Engineer: The target is an amidohydrolase from Stutzerimonas nitrititolerans: METVNYDLVLADMYRIEGGLLCGSHAEIAIMDGEVEVDRIHRRGKLWESSYCIPYQGKPGLTAVLLSGKCQVRFGVAGAAHHG

The starting nanobody, numbered sequentially along its chain, is: QVQLQESGGGLVQAGESLRLSCAASGGTSSINVMGWFRQAPGKEREFVASINWSGGNTYAMDFVKGRFTISRDNSKNTLYLQMNSLKPEDTAVYYCAASFSGTLTVIEELYDYWGQGTQVTVSS

Predicted structure:
């Protein structure tokens, strides 16, 4: 079965509580069409920064941010050719 | 600067259909995600559905699945919401929103641009 390497990139993950910059979270559904096939939770504090979580799965997966304050990108890792 | 202009709202009977449109103009090349939110009288604004602008994949809340369909026409920079089998509880102001987020999101705070809203009223 063919698998694809994805990068899940999280950025700007924070919240403000009582005037203080605090960490936040991201709850992300991984979707195959309309079917949720995985759910990813991360917590952290990202101010003007990002981190990348490798993810491997079948082709055609997409992501949806369901909760938390975070910028999210999800796509096929590095545009390297497979050949 | 992105500008969003909604149209298509109105008064309809329960069981009828409406199609909302949202025309996007200005610096639209930065838009990655567009979506619809709604706010019923006395309630918080809530997410309805969103679409990845280039890829076309969608996400919708369970309460509208099977009844509402989000779509877009990239040649016209226009987002649509087809609302079928309308119920009185669908009565709300519907807002078009756009985001430069890299993926679909239900999180209102991550939408960068908003329309003025269009009223949908469903009578019994």
């Amino acid at each position: 079965m063919e698998t694809v390497n994805y990068d899940l990139v999280l950025a700007d993950m924070y919240r403000i509580e009582g005037g203080l910059l605090c960490g936040s979270h991201a709850e992300i559904a991984i979707m195959d069409g309309e079917v949720e096939v995985d759910r990813i939770h991360r917590r952290g504090k990202l101010w003007e920064s990002s981190y990348c979580i490798p993810y491997q799965g079948k082709p055609g997966l997409t992501a949806v941010l369901l909760s938390g304050k975070c910028q999210v990108r999800f796509g096929v890792a590095g545009a390297a050719h497979h050949g | 600067q992105v500008q969003l202009q909604e149209s298509g709202g109105g008064l309809v009977q329960a069981g009828e259909s409406l199609r909302l449109s949202c025309a996007a103009s200005g610096g639209t090349s930065s838009i990655n995600v567009m979506g619809w939110f709604r706010q019923a009288p006395g309630k918080e604004r809530e997410f309805v559905a969103s679409i990845n602008w280039s890829g076309g994949n969608t996400y919708a809340m369970d309460f509208v699945k099977g009844r509402f369909t989000i779509s877009r026409d990239n040649s016209k920079n226009t987002l649509y919401l087809q609302m079928n089998s309308l119920k009185p509880e669908d009565t709300a102001v519907y807002y078009c929103a756009a985001s430069f987020s890299g993926t679909l999101t239900v999180i209102e705070e991550l939408y960068d641009y908003w329309g003025q809203g269009t009223q949908v009223t469903v009578s019994s």

Analyst: The structures and binding effects here, however plausible, are computed rather than measured.

Engineer: If the binder carried T103D, would its binding get stronger?

Analyst: No, it is predicted to weaken. Thr103, in the binder's CDR3 loop, hydrogen-bonds to the backbone of target Ala63 and Val72 and rests against Val72. The mutant has no reliable pose, perhaps because a charge is costly beside these nonpolar residues.

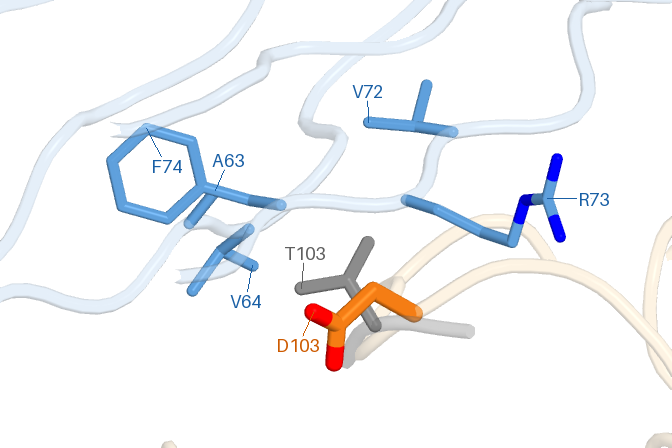
T103D near target Ala63, Val72 and Phe74, with the old side chain gray, the new one orange and target residues blue. Dashes in these pictures mark polar contacts in a single prediction; a bond that most other predictions lack is treated as absent in the text.

Engineer: Before I order V106I, does it hurt binding?

Analyst: No, it is essentially neutral in the predictions. Either CDR3 residue pairs its backbone with target Leu65 and leans on Leu66, so the extra carbon seems to add little. Val106 stays.

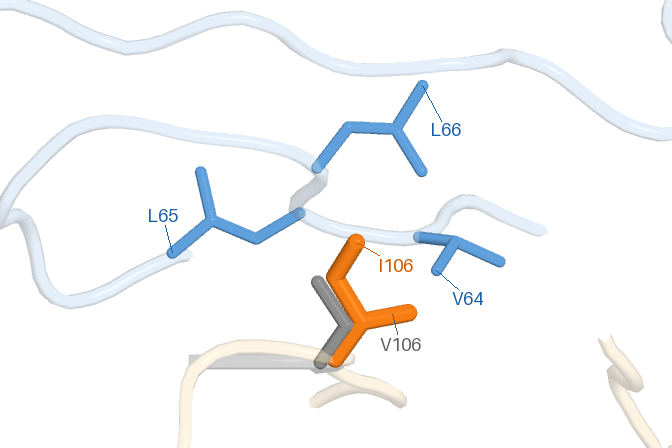
V106I beside target Val64, Leu65 and Leu66.

Engineer: Up, down or flat: how does Y59H with L104F affect binding?

Analyst: Sharply down, by prediction. Tyr59 in CDR2 covers target Met31, Val64 and Leu66, while Leu104 in CDR3 touches Val64 and pairs with the Leu65 backbone. The mutant cannot be placed with confidence. Histidine may cover too little, or phenylalanine may crowd Val64, but their effects cannot be separated.

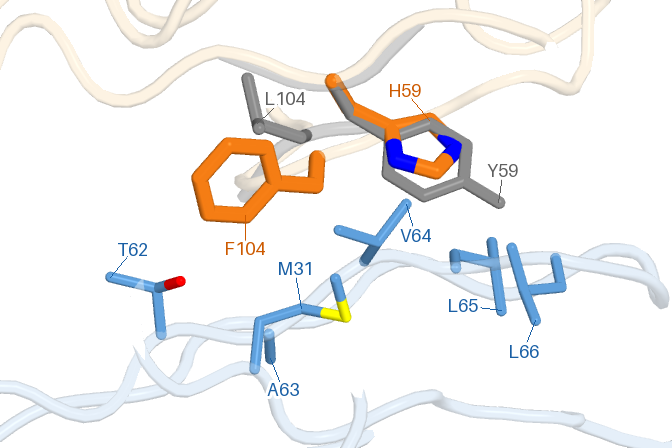
Y59H and L104F laid onto the parent's pose, near target Met31, Val64 and Leu66.

Engineer: Would you classify Y59I with G102L as affinity-enhancing, affinity-reducing or neutral?

Analyst: Strongly affinity-reducing, as modelled, with no dependable pose. Isoleucine lacks the broad ring Tyr59 lays on the target, and leucine adds bulk where CDR3's Gly102 only grazes target Val72 and Arg73. Either replacement could be responsible.

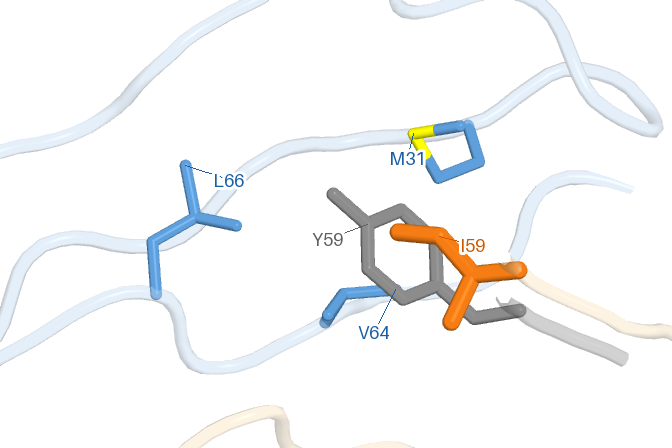
Y59I beside target Met31, Val64 and Leu66.

Engineer: Does the T103N mutant retain less affinity than the parent sequence?

Analyst: Yes, it is expected to retain less, and its placement is uncertain. Asparagine is uncharged, so charge alone cannot explain both results here. Like aspartate, it lacks threonine's methyl group and beta branch, which may support the fit against target Val72.

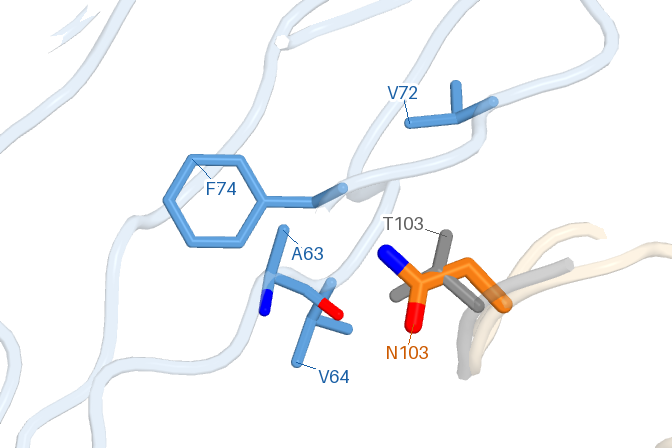
T103N among target Ala63, Val72 and Phe74.

Engineer: With T105S, would binding get stronger?

Analyst: No, predicted binding weakens. CDR3's Thr105 hydrogen-bonds to the backbone of target Leu65. Serine keeps a hydroxyl, yet gives no trustworthy pose, suggesting that threonine's methyl helps orient the bond or shape the loop.

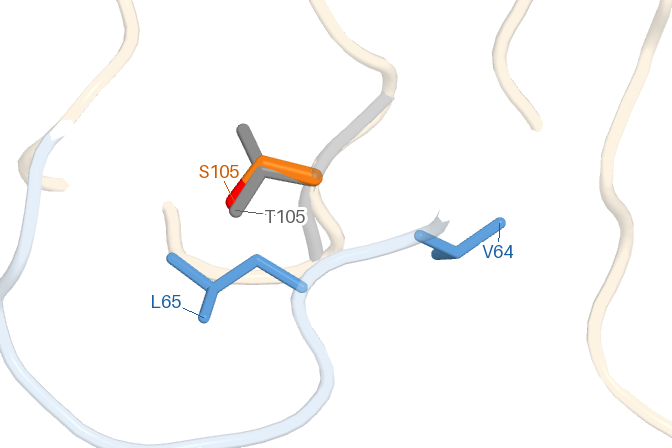
T105S next to target Val64 and Leu65.

Engineer: Before S101Q goes on the order sheet, does it hurt binding?

Analyst: No, it is predicted to help. Ser101 in CDR3 only brushes target Gln71. Glutamine lies against that residue and hydrogen-bonds to the backbone of Cys70 and Val72, probably thanks to its longer reach. This mutant becomes the parent sequence.

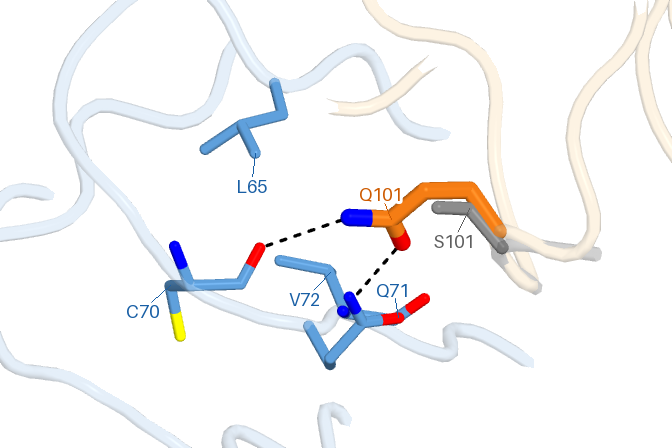
S101Q alongside target Cys70, Gln71 and Val72.

Engineer: Is binding up, down or flat with L104Y?

Analyst: Far down in the predictions, and no convincing pose emerges. Leucine fits against target Val64 while its backbone pairs with Leu65. A large, rigid ring may disrupt that arrangement, which is also consistent with the earlier mutant containing Phe104.

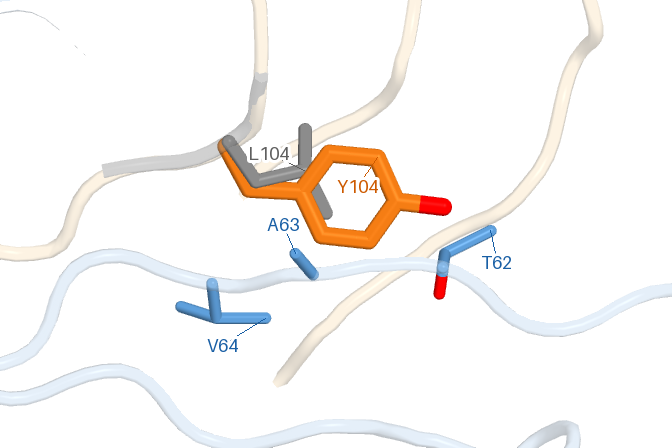
L104Y near target Thr62, Ala63 and Val64.

Engineer: How would you classify T105I: enhancing, reducing or neutral?

Analyst: Predicted to reduce affinity greatly, leaving the pose unresolved. Isoleucine keeps the branch but is larger and has no hydroxyl to offer the backbone of target Leu65. Taken with serine, this suggests the position needs both threonine's shape and its hydroxyl.

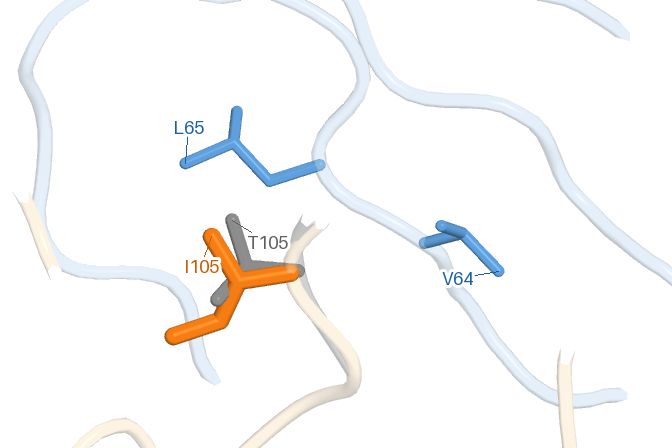
T105I next to target Val64 and Leu65.

Engineer: Does T105N with L110F retain less affinity than the parent sequence?

Analyst: Yes, far less, as computed. Asparagine changes the geometry of the group bonding to target Leu65, and phenylalanine enlarges CDR3's Leu110, which lightly touches target Leu65 and Cys70. Without a credible pose or either replacement alone, the cause stays open.

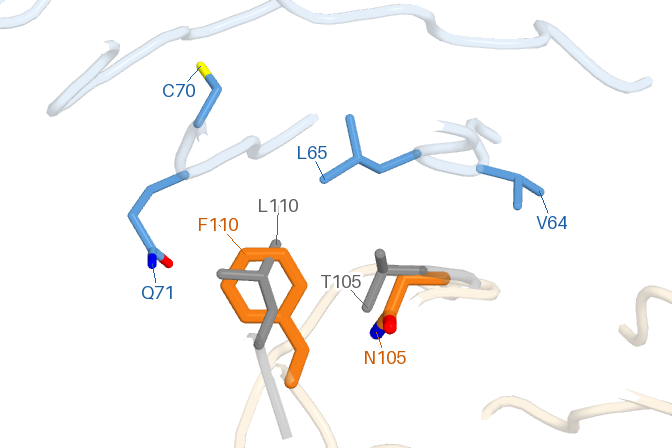
T105N and L110F near target Leu65, Cys70 and Gln71.

Engineer: If the binder carried I107V and E108A, would it bind more strongly?

Analyst: Yes, modelled binding strengthens. In CDR3, Ile107 contacts target Leu65, Leu66 and Ser67. Valine gives up Leu66, while binder Thr105 gains packing against Leu65. Neither glutamate nor alanine at 108 holds a steady contact. The loop may settle better, but neither replacement can take the credit alone. Both join the parent sequence.

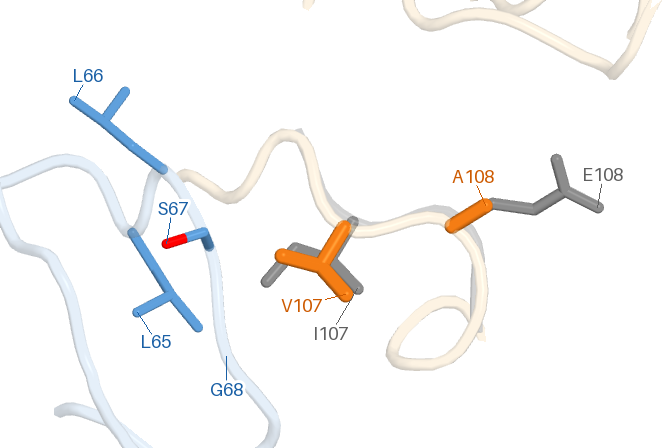
I107V and E108A near target Leu65, Leu66 and Ser67.

Engineer: Before I order E109L, will binding suffer?

Analyst: Yes, it is expected to suffer. CDR3's Glu109 forms a salt bridge with target Arg15. Leucine rests against target Lys69 instead, which apparently does not repay the lost charge pairing.

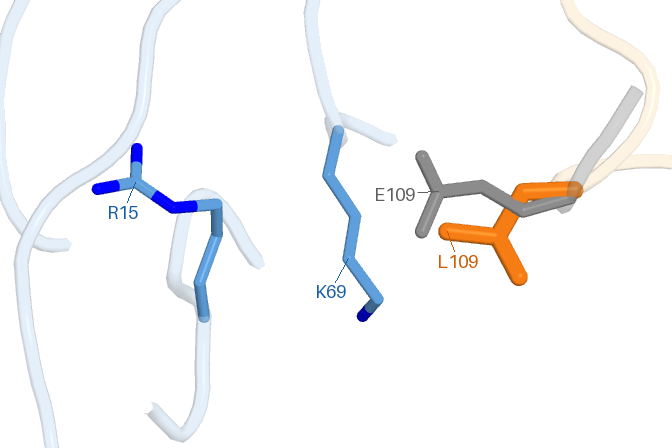
E109L with target Arg15 and Lys69.

Engineer: Up, down or flat for L110Y?

Analyst: Steeply down, by prediction. Leu110 skims target Leu65 and the stretch from Gly68 to Gln71. Tyrosine presses on Leu65 and Cys70 and bonds to the Cys70 backbone, but binder Gln101, Gly102 and Thr103 all lose hydrogen bonds to target Val72. The ring probably makes room for itself by displacing that part of the loop.

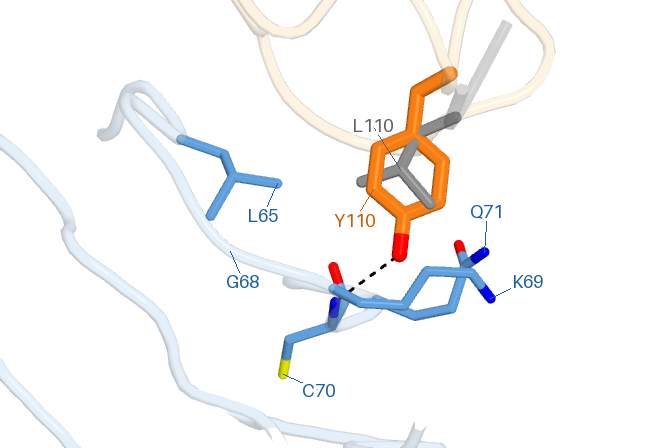
L110Y beside target Leu65, Cys70 and Gln71.

Engineer: Is Q101L affinity-enhancing, affinity-reducing or neutral?

Analyst: Markedly affinity-reducing, as modelled. Leucine still lies against target Gln71, but the hydrogen bonds to Cys70 and Val72 disappear. Binder Gly102 and Thr103 also lose their backbone pairing with Val72, so glutamine's amide seems to anchor its neighbors too.

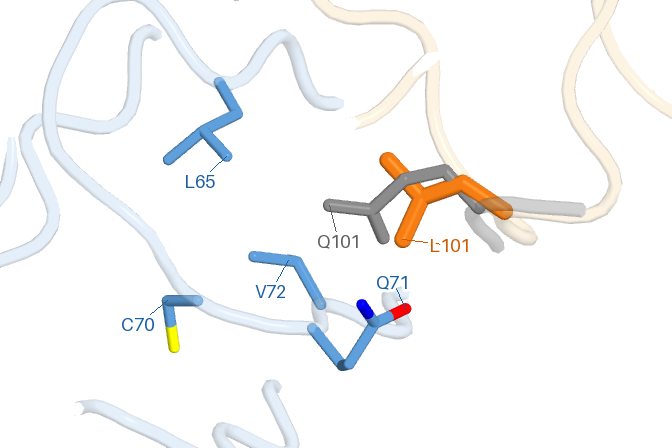
Q101L alongside target Cys70, Gln71 and Val72.

Engineer: Does the T103V mutant hold less affinity than the parent sequence?

Analyst: No, it is predicted to hold more. Valine keeps threonine's packing on target Ala63 and Val72 and adds Arg73 and Phe74. It gives up the hydrogen bonds to Ala63 and Val72, and binder Val107 loses touch with target Leu65. Considering aspartate and asparagine too, a compact, branched, nonpolar side chain seems to matter more than hydrogen bonding here. Val103 enters the parent sequence.

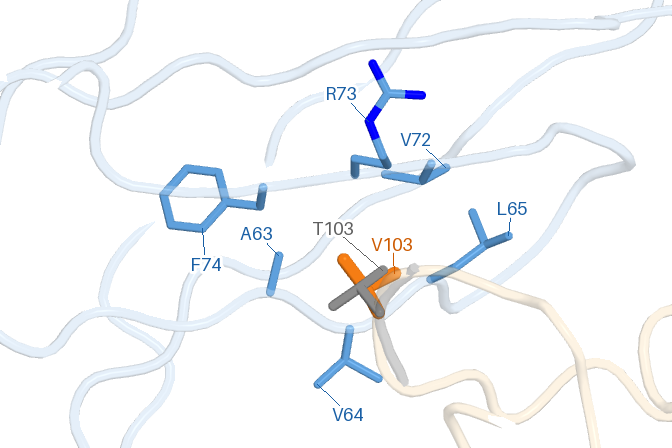
T103V among target Ala63, Val72, Arg73 and Phe74.

Engineer: Would L104I make binding stronger?

Analyst: Yes, computed binding improves, and the replacement is kept. Isoleucine preserves leucine's contact with target Val64 and backbone pairing with Leu65. Binder Val103 regains its backbone bond to target Val72, though binder Tyr59 loses contact with target Leu66. Beta branching favors an extended backbone, so it may steady the pairing without the bulk of a ring.

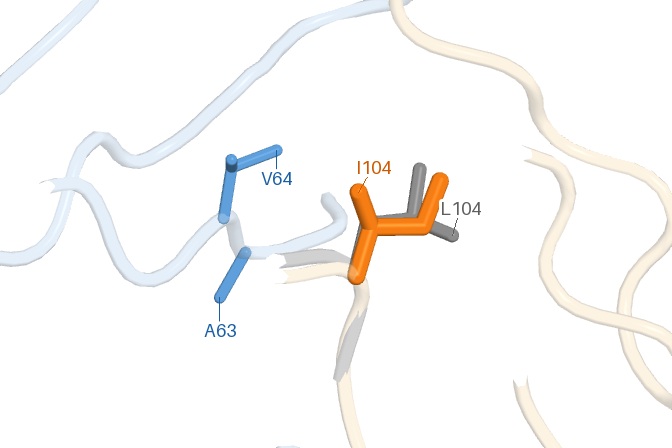
L104I beside target Ala63 and Val64.

Engineer: Which design comes out best overall?

Analyst: The one carrying S101Q, T103V, L104I, I107V and E108A. It is predicted to bind far better than the start, with a confidently modelled interface: QVQLQESGGGLVQAGESLRLSCAASGGTSSINVMGWFRQAPGKEREFVASINWSGGNTYAMDFVKGRFTISRDNSKNTLYLQMNSLKPEDTAVYYCAASFQGVITVVAELYDYWGQGTQVTVSS

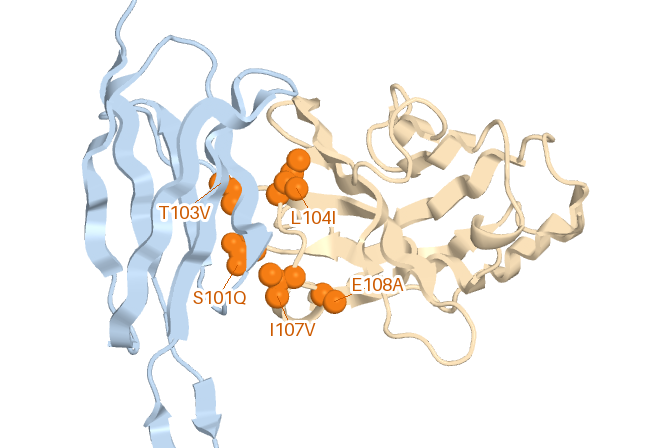
The final complex, with the target pale blue, the binder pale orange and side chains that differ from the start as orange spheres.

Engineer: What does this target want from a binder?

Analyst: The predictions favor a CDR3 that pairs its backbone with two target strands, through binder Gly102 and Val103 at Val72, and Ile104 and Val106 at Leu65. Along it, they prefer a long polar glutamine at 101, branched nonpolar residues at 103 and 104, and threonine at 105. Valine or isoleucine serves at 106, while Val107 and Ala108 are supported only as a pair. Glu109 supplies an acid for target Arg15, and Leu110 fits against target Leu65 and Lys69. In CDR2, Asn57 meets target Thr62 and Tyr59 covers Met31 and Val64, though neither is changed alone.

They disfavor aspartate or asparagine at 103, rings at 104 or 110, serine or isoleucine at 105, and leucine at 101 or 109. Above all, they argue against gaining a local contact at the expense of several hydrogen bonds to the target's backbone.